Scientist: The target is a SAP domain-containing protein from Helobdella robusta, possibly just one domain of it: MSKLCGLNVVQLREELQKRSLVTSGKKEVLVARLREALIDEGKNPDEFKFDGADEDNEISTGTFTTA

The starting design is an 82-residue minibinder: SVYFIIKKLIDLLILMLKNGEASEKDAKDIVFIIIKTAKPKMSDKKADRLAKKVGMFNYRDYKAGLPDWPDTVRETIYDVLN

The predicted pose of the binder on its target:
């Protein structure tokens, strides 16, 4: 779980993509764009916590670990 | 050194994009090589998934034509290697 300032570039772009926003640009531009989006959603961008946006739990095609 | 090799691979990706010589698939493939070079112990599955995301966003930065796109390509790659 990460606050806005803790997201890496891939996470930032995925959050922007979820909101149908432009995903291109330097990290600082992406942060500012997502910050504005959170404010528009009525959220405090400094307190909002993104759930585990590291997506390692996708199902792999053709193989499935049984453990 | 591994650091030098990584830098040269990133520079190559940027050059190929500038010249219109890299597809989105090429960007993903080069990033996969970068990740496996930098983190050879990372599983191929995780490296492939990460390379697909990074390569897609790097290609989009190039296609968007932002003046800083070479720097955003470097930033995205180094950020995921940390």
């Amino acid at each position: 779980m990460s606050k806005l300032c803790g997201l890496n570039v891939v996470q930032l772009r995925e959050e922007l993509q979820k909101r149908s926003l432009v995903t291109s640009g330097k990290k600082e531009v992406l942060v500012a764009r997502l910050r504005e989006a959170l404010i528009d959603e009525g959220k405090n961008p400094d307190e909002f916590k993104f759930d585990g946006a590291d997506e390692d739990n996708e199902i792999s095609t053709g193989t499935f670990t049984t453990a | 050194s591994v650091y030098f090799i990584i830098k040269k691979l990133i520079d190559l990706l940027i050059l190929m994009l500038k010249n219109g010589e890299a597809s989105e698939k090429d960007a993903k493939d080069i990033v996969f090589i970068i990740i496996k070079t930098a983190k050879p112990k990372m599983s191929d599955k995780k490296a492939d998934r990460l390379a697909k995301k990074v390569g897609m966003f790097n290609y989009r930065d190039y296609k968007a034509g932002l003046p800083d796109w070479p720097d955003t390509v470097r930033e995205t790659i180094y950020d995921v290697l940390n």

How does it sit on the target?

Colleague: All the structures and outcomes we discuss are computed, not measured. From binder helix 3, K53 and D61 form salt bridges with target E14 and R13 respectively, F57 lies against both of those target residues, and R60 hydrogen-bonds to target Q17. From helix 4, T76 and D79 meet target V9, while T72 and E75 reach the target's G25 to K27 stretch.

Scientist: What comes of the binder swaps K7->S in helix 1 and V73->L in helix 4?

Colleague: Predicted binding is improved, and this design becomes the incumbent, the one further swaps build on. Neither position steadily contacts the target, before or after. Some contacts elsewhere even disappear, including binder F57's backbone hydrogen bond to target R13, so the contacts don't explain the gain.

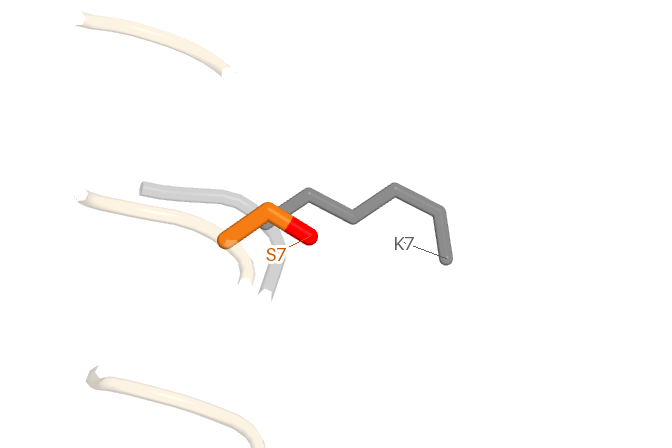
The K7->S swap, old side chain gray and new one orange, with no target residue (blue in other close-ups) near enough to draw. The close-ups each come from a single predicted structure, whose polar contacts are dashed; the text goes by what most predictions agree on, which may be fewer bonds.

Scientist: And V80->Y in helix 4?

Colleague: It is predicted to be strongly deleterious, so V80 stays. Valine nestles against target N8 and V10, whereas the tyrosine design has no reliable docking. The large ring probably doesn't fit there.

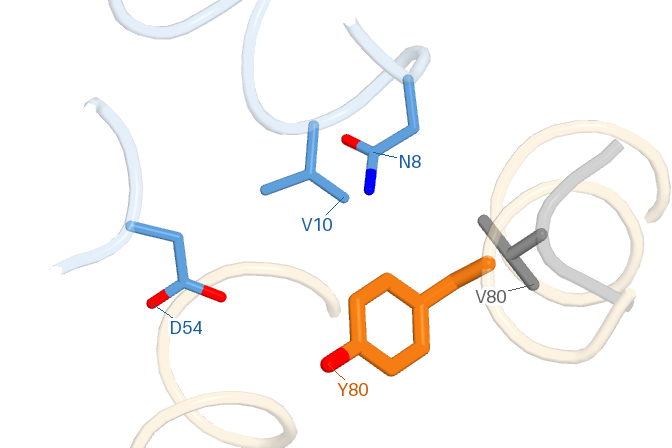
V80->Y with target N8, V10 and D54.

Scientist: What about D68->P, in a loop?

Colleague: Predicted binding is greatly reduced, and the incumbent stands. Aspartate only grazes target K26, yet with proline the binder cannot be placed confidently. Proline may restrict the loop's shape, or the negative charge may matter near that lysine.

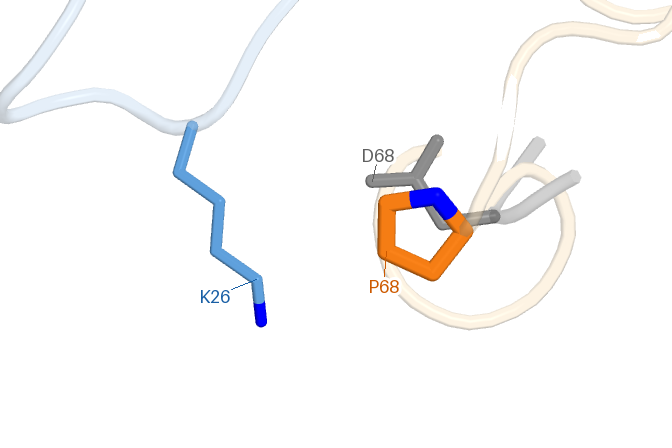
D68->P with target K26.

Scientist: How do R60->K in helix 3 and T76->I in helix 4 fare?

Colleague: The modelled interface deteriorates, and both are dropped. Arginine's hydrogen bond to target Q17 goes, with the shorter lysine only brushing target Q17 and T23. Isoleucine rests on target V9 as threonine does. The lost bond is a plausible cause, but either swap could be responsible.

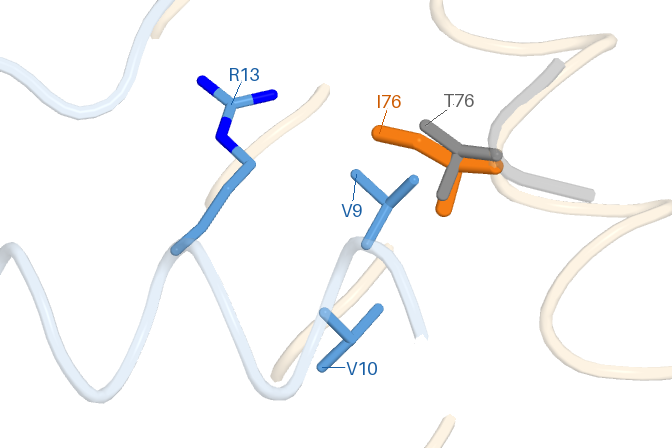
T76->I with target V9, V10 and R13.

Scientist: And D79->V in helix 4?

Colleague: That gives a far poorer predicted binder, so D79 remains. Its carboxylate both hydrogen-bonds to the backbone of target V9 and pairs with target K27. Valine can do neither, which likely explains why no convincing complex emerges.

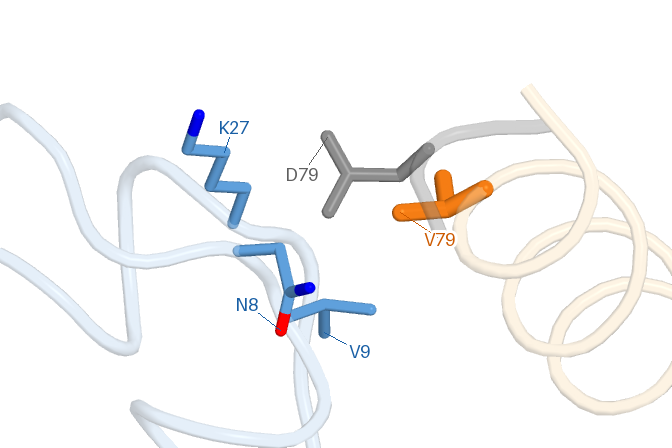
D79->V with target N8, V9 and K27.

Scientist: What does K53->H in helix 3 do?

Colleague: Predicted binding is sharply reduced, and lysine is kept. It lies along target V10 and forms a salt bridge with target E14. Histidine, shorter and mostly uncharged, presumably cannot do both, and the binder's placement becomes uncertain.

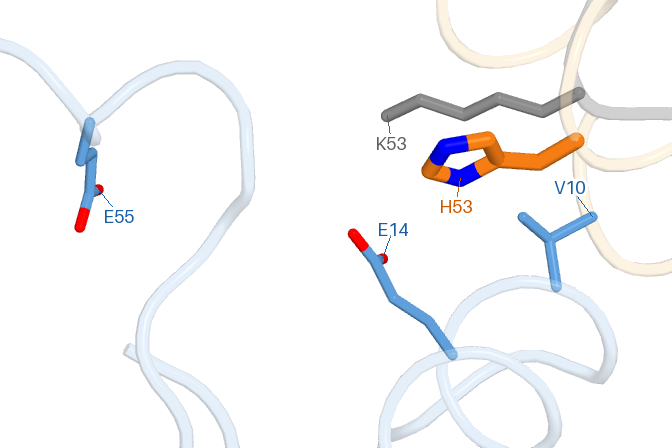
K53->H with target V10, E14 and E55.

Scientist: What about S7->K, restoring the original residue?

Colleague: It is predicted to be neutral, so the incumbent keeps serine. Neither residue has a lasting target contact. Since this design differs from the start only by V73->L, that swap probably accounts for the earlier gain.

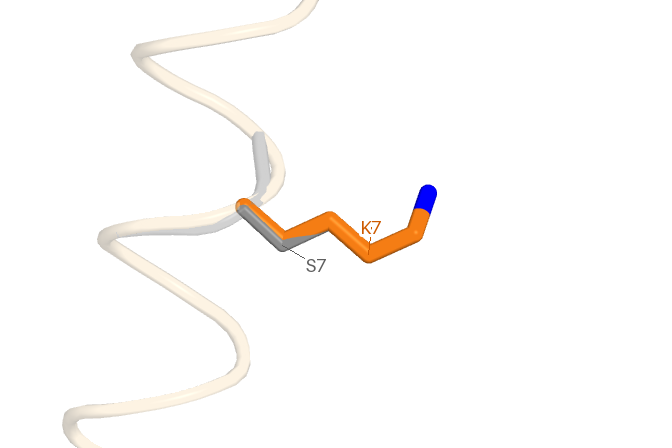
S7->K, with the old binder laid onto the new pose and no target residue near enough to draw.

Scientist: And F57->I in helix 3?

Colleague: The modelled interface deteriorates badly, and F57 stays. Its flat ring covers target R13 and E14, whose side chains offer nonpolar stems. Branched isoleucine may be unable to cover that surface, and the design finds no dependable pose.

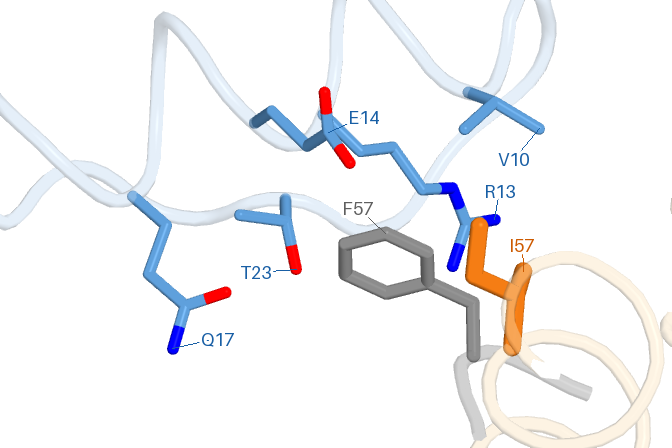
F57->I with target V10, R13, E14, Q17 and T23.

Scientist: How about L66->A in a loop with E75->R in helix 4?

Colleague: The pair is predicted to be highly deleterious and is discarded. In the incumbent, L66 skims target S24 and E75 forms a salt bridge with target K26. The new design doesn't dock reliably. Arginine may be repelled by the target's lysines, though the alanine could also contribute.

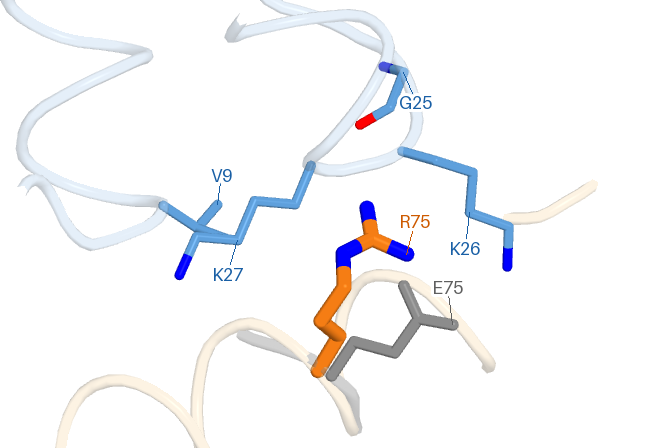
E75->R, laid onto the earlier design's pose, with target V9, G25, K26 and K27.

Scientist: And K41->G, in a loop?

Colleague: This is a better predicted binder and the new incumbent. Neither residue holds a target contact, but binder F57 now also leans on target T23. Glycine's backbone freedom may let the helices settle differently.

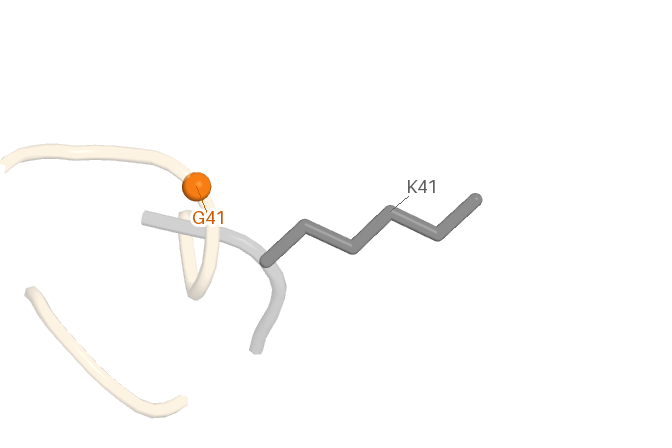
K41->G, with no target residue near enough to draw.

Scientist: What comes of N58->H in helix 3?

Colleague: The modelled interface improves, and histidine joins the incumbent. Like asparagine, it only grazes target R13. However, binder T72 and E75 gain packing against target K26, and E75 hydrogen-bonds to the backbone of target K27, so the benefit may be indirect.

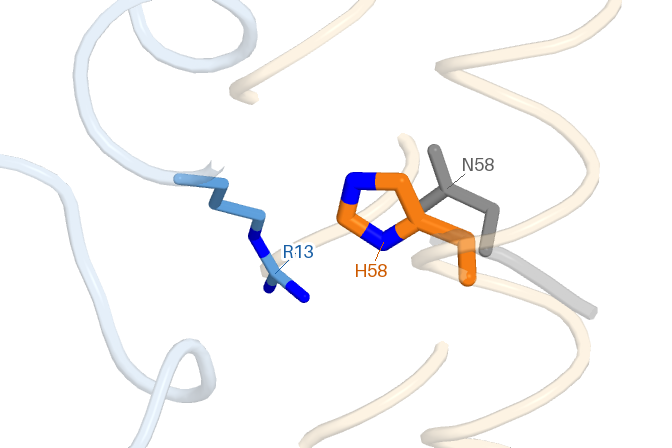
N58->H with target R13.

Scientist: And F32->Y in helix 2?

Colleague: Predicted binding is essentially unchanged, and the incumbent stands. The binder shifts on the target, but neither ring makes steady contact with it.

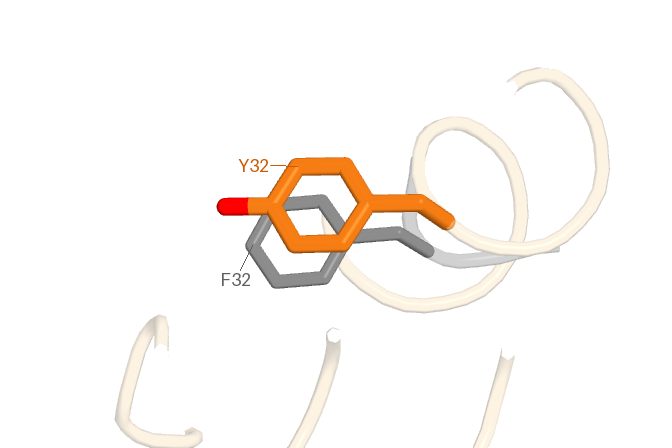
F32->Y, with no target residue near enough to draw.

Scientist: What about F57->K and H58->E, neighbors in helix 3?

Colleague: Together they make a much poorer predicted binder, and neither is kept. Lysine hydrogen-bonds to target T23 and glutamate forms a salt bridge with target R13. But the binder moves, and its L50, K53 and R60 lose, respectively, packing on target V10, packing on target E14 and the bond to target Q17. The new polar contacts apparently cannot make up for the disturbed fit.

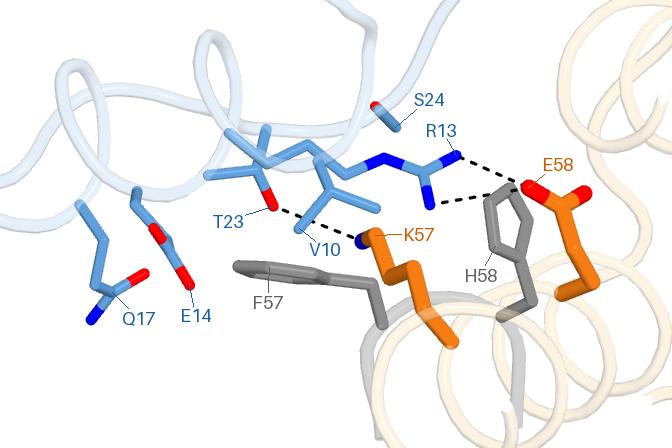
F57->K and H58->E with target V10, R13, E14, Q17, T23 and S24.

Scientist: And R49->H with K53->V, in the same helix?

Colleague: Predicted binding is greatly reduced, so both are dropped. R49 sits at the edge of the target's acidic D54, E55 and D56, while K53 bridges to target E14 and D54. The new design has no trustworthy pose, plausibly because it loses positive charge facing those acids, though the two effects can't be separated.

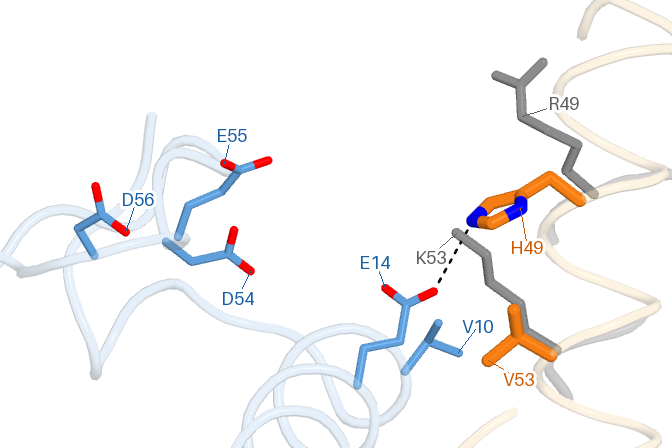
K53->V and R49->H with target V10, E14, D54, E55 and D56.

Scientist: How does T37->I in helix 2 fare?

Colleague: The swap is predicted to be neutral and isn't carried forward. Neither side chain steadily engages the target, so the added nonpolar surface seems to have nothing there to meet.

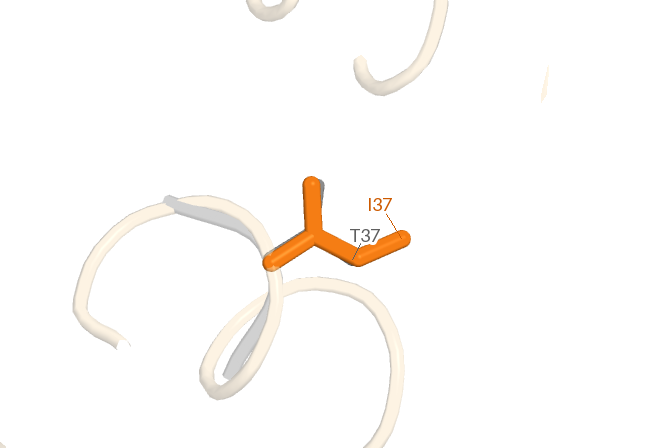
T37->I, with no target residue near enough to draw.

Scientist: And L50->V with F57->E, both in helix 3?

Colleague: The modelled interface deteriorates severely, leaving the incumbent in place. L50 touches target V10, and F57 spans target R13, E14, Q17 and T23. With both swapped, no confident complex forms. Losing the ring is a likely factor, as in the other F57 designs, but the shorter valine may matter too.

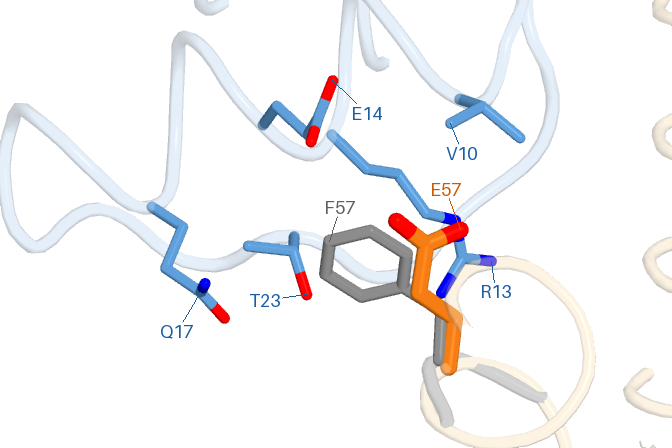
F57->E, laid onto the earlier design's pose, with target V10, R13, E14, Q17 and T23.

Scientist: What about L50->I in helix 3 with T72->L in helix 4?

Colleague: Predicted binding is reduced, and neither is adopted. Leucine at 72 keeps threonine's contacts with target G25 and K26. Isoleucine at 50 loses hold of target V10, and binder V80 comes off target N8. That lost packing may explain the drop, but neither swap is isolated.

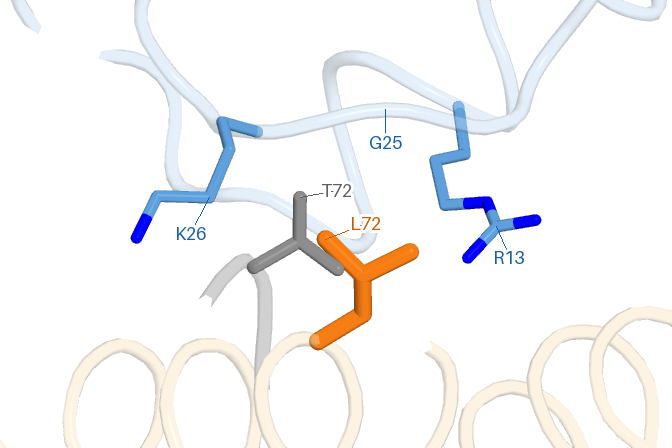
T72->L with target R13, G25 and K26.

Scientist: Which design is best overall?

Colleague: The incumbent carrying K7->S, K41->G, N58->H and V73->L is a far better predicted binder than the start, with a confidently modelled interface. Its sequence is: SVYFIISKLIDLLILMLKNGEASEKDAKDIVFIIIKTAKPGMSDKKADRLAKKVGMFHYRDYKAGLPDWPDTLRETIYDVLN

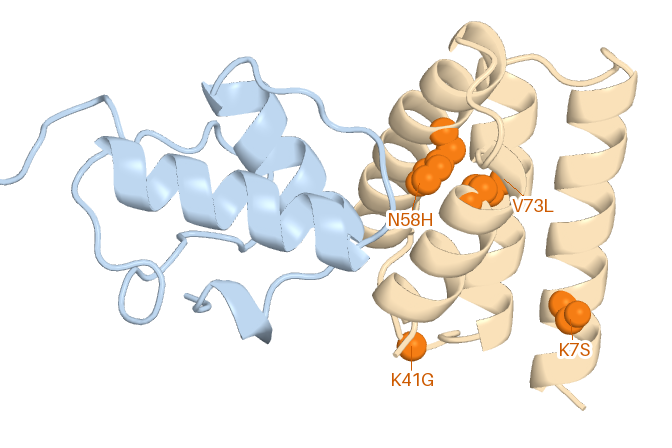
The final complex, with the target pale blue, the binder pale orange and side chains that differ from the start as orange spheres.

Scientist: So what does this target want from a binder?

Colleague: On binder helix 3, the predictions favor an aromatic ring at 57 over target R13 and E14, a long positive side chain at 53 for target E14 and D54, and probably leucine at 50 against target V10. Binder R60 and D61 supply polar partners for target Q17 and R13.

On helix 4, they favor a carboxylate at 79 for target K27 and the V9 backbone, a compact nonpolar residue at 80, and probably an acid at 75 beside target K26 and K27. Threonines at 72 and 76 complete the packing.

They disfavor losing the ring at 57, removing those paired charges, adding bulk at 80 and putting proline at 68. The predicted gains come from swaps at the rim of the interface or away from it, with the main contact residues left intact.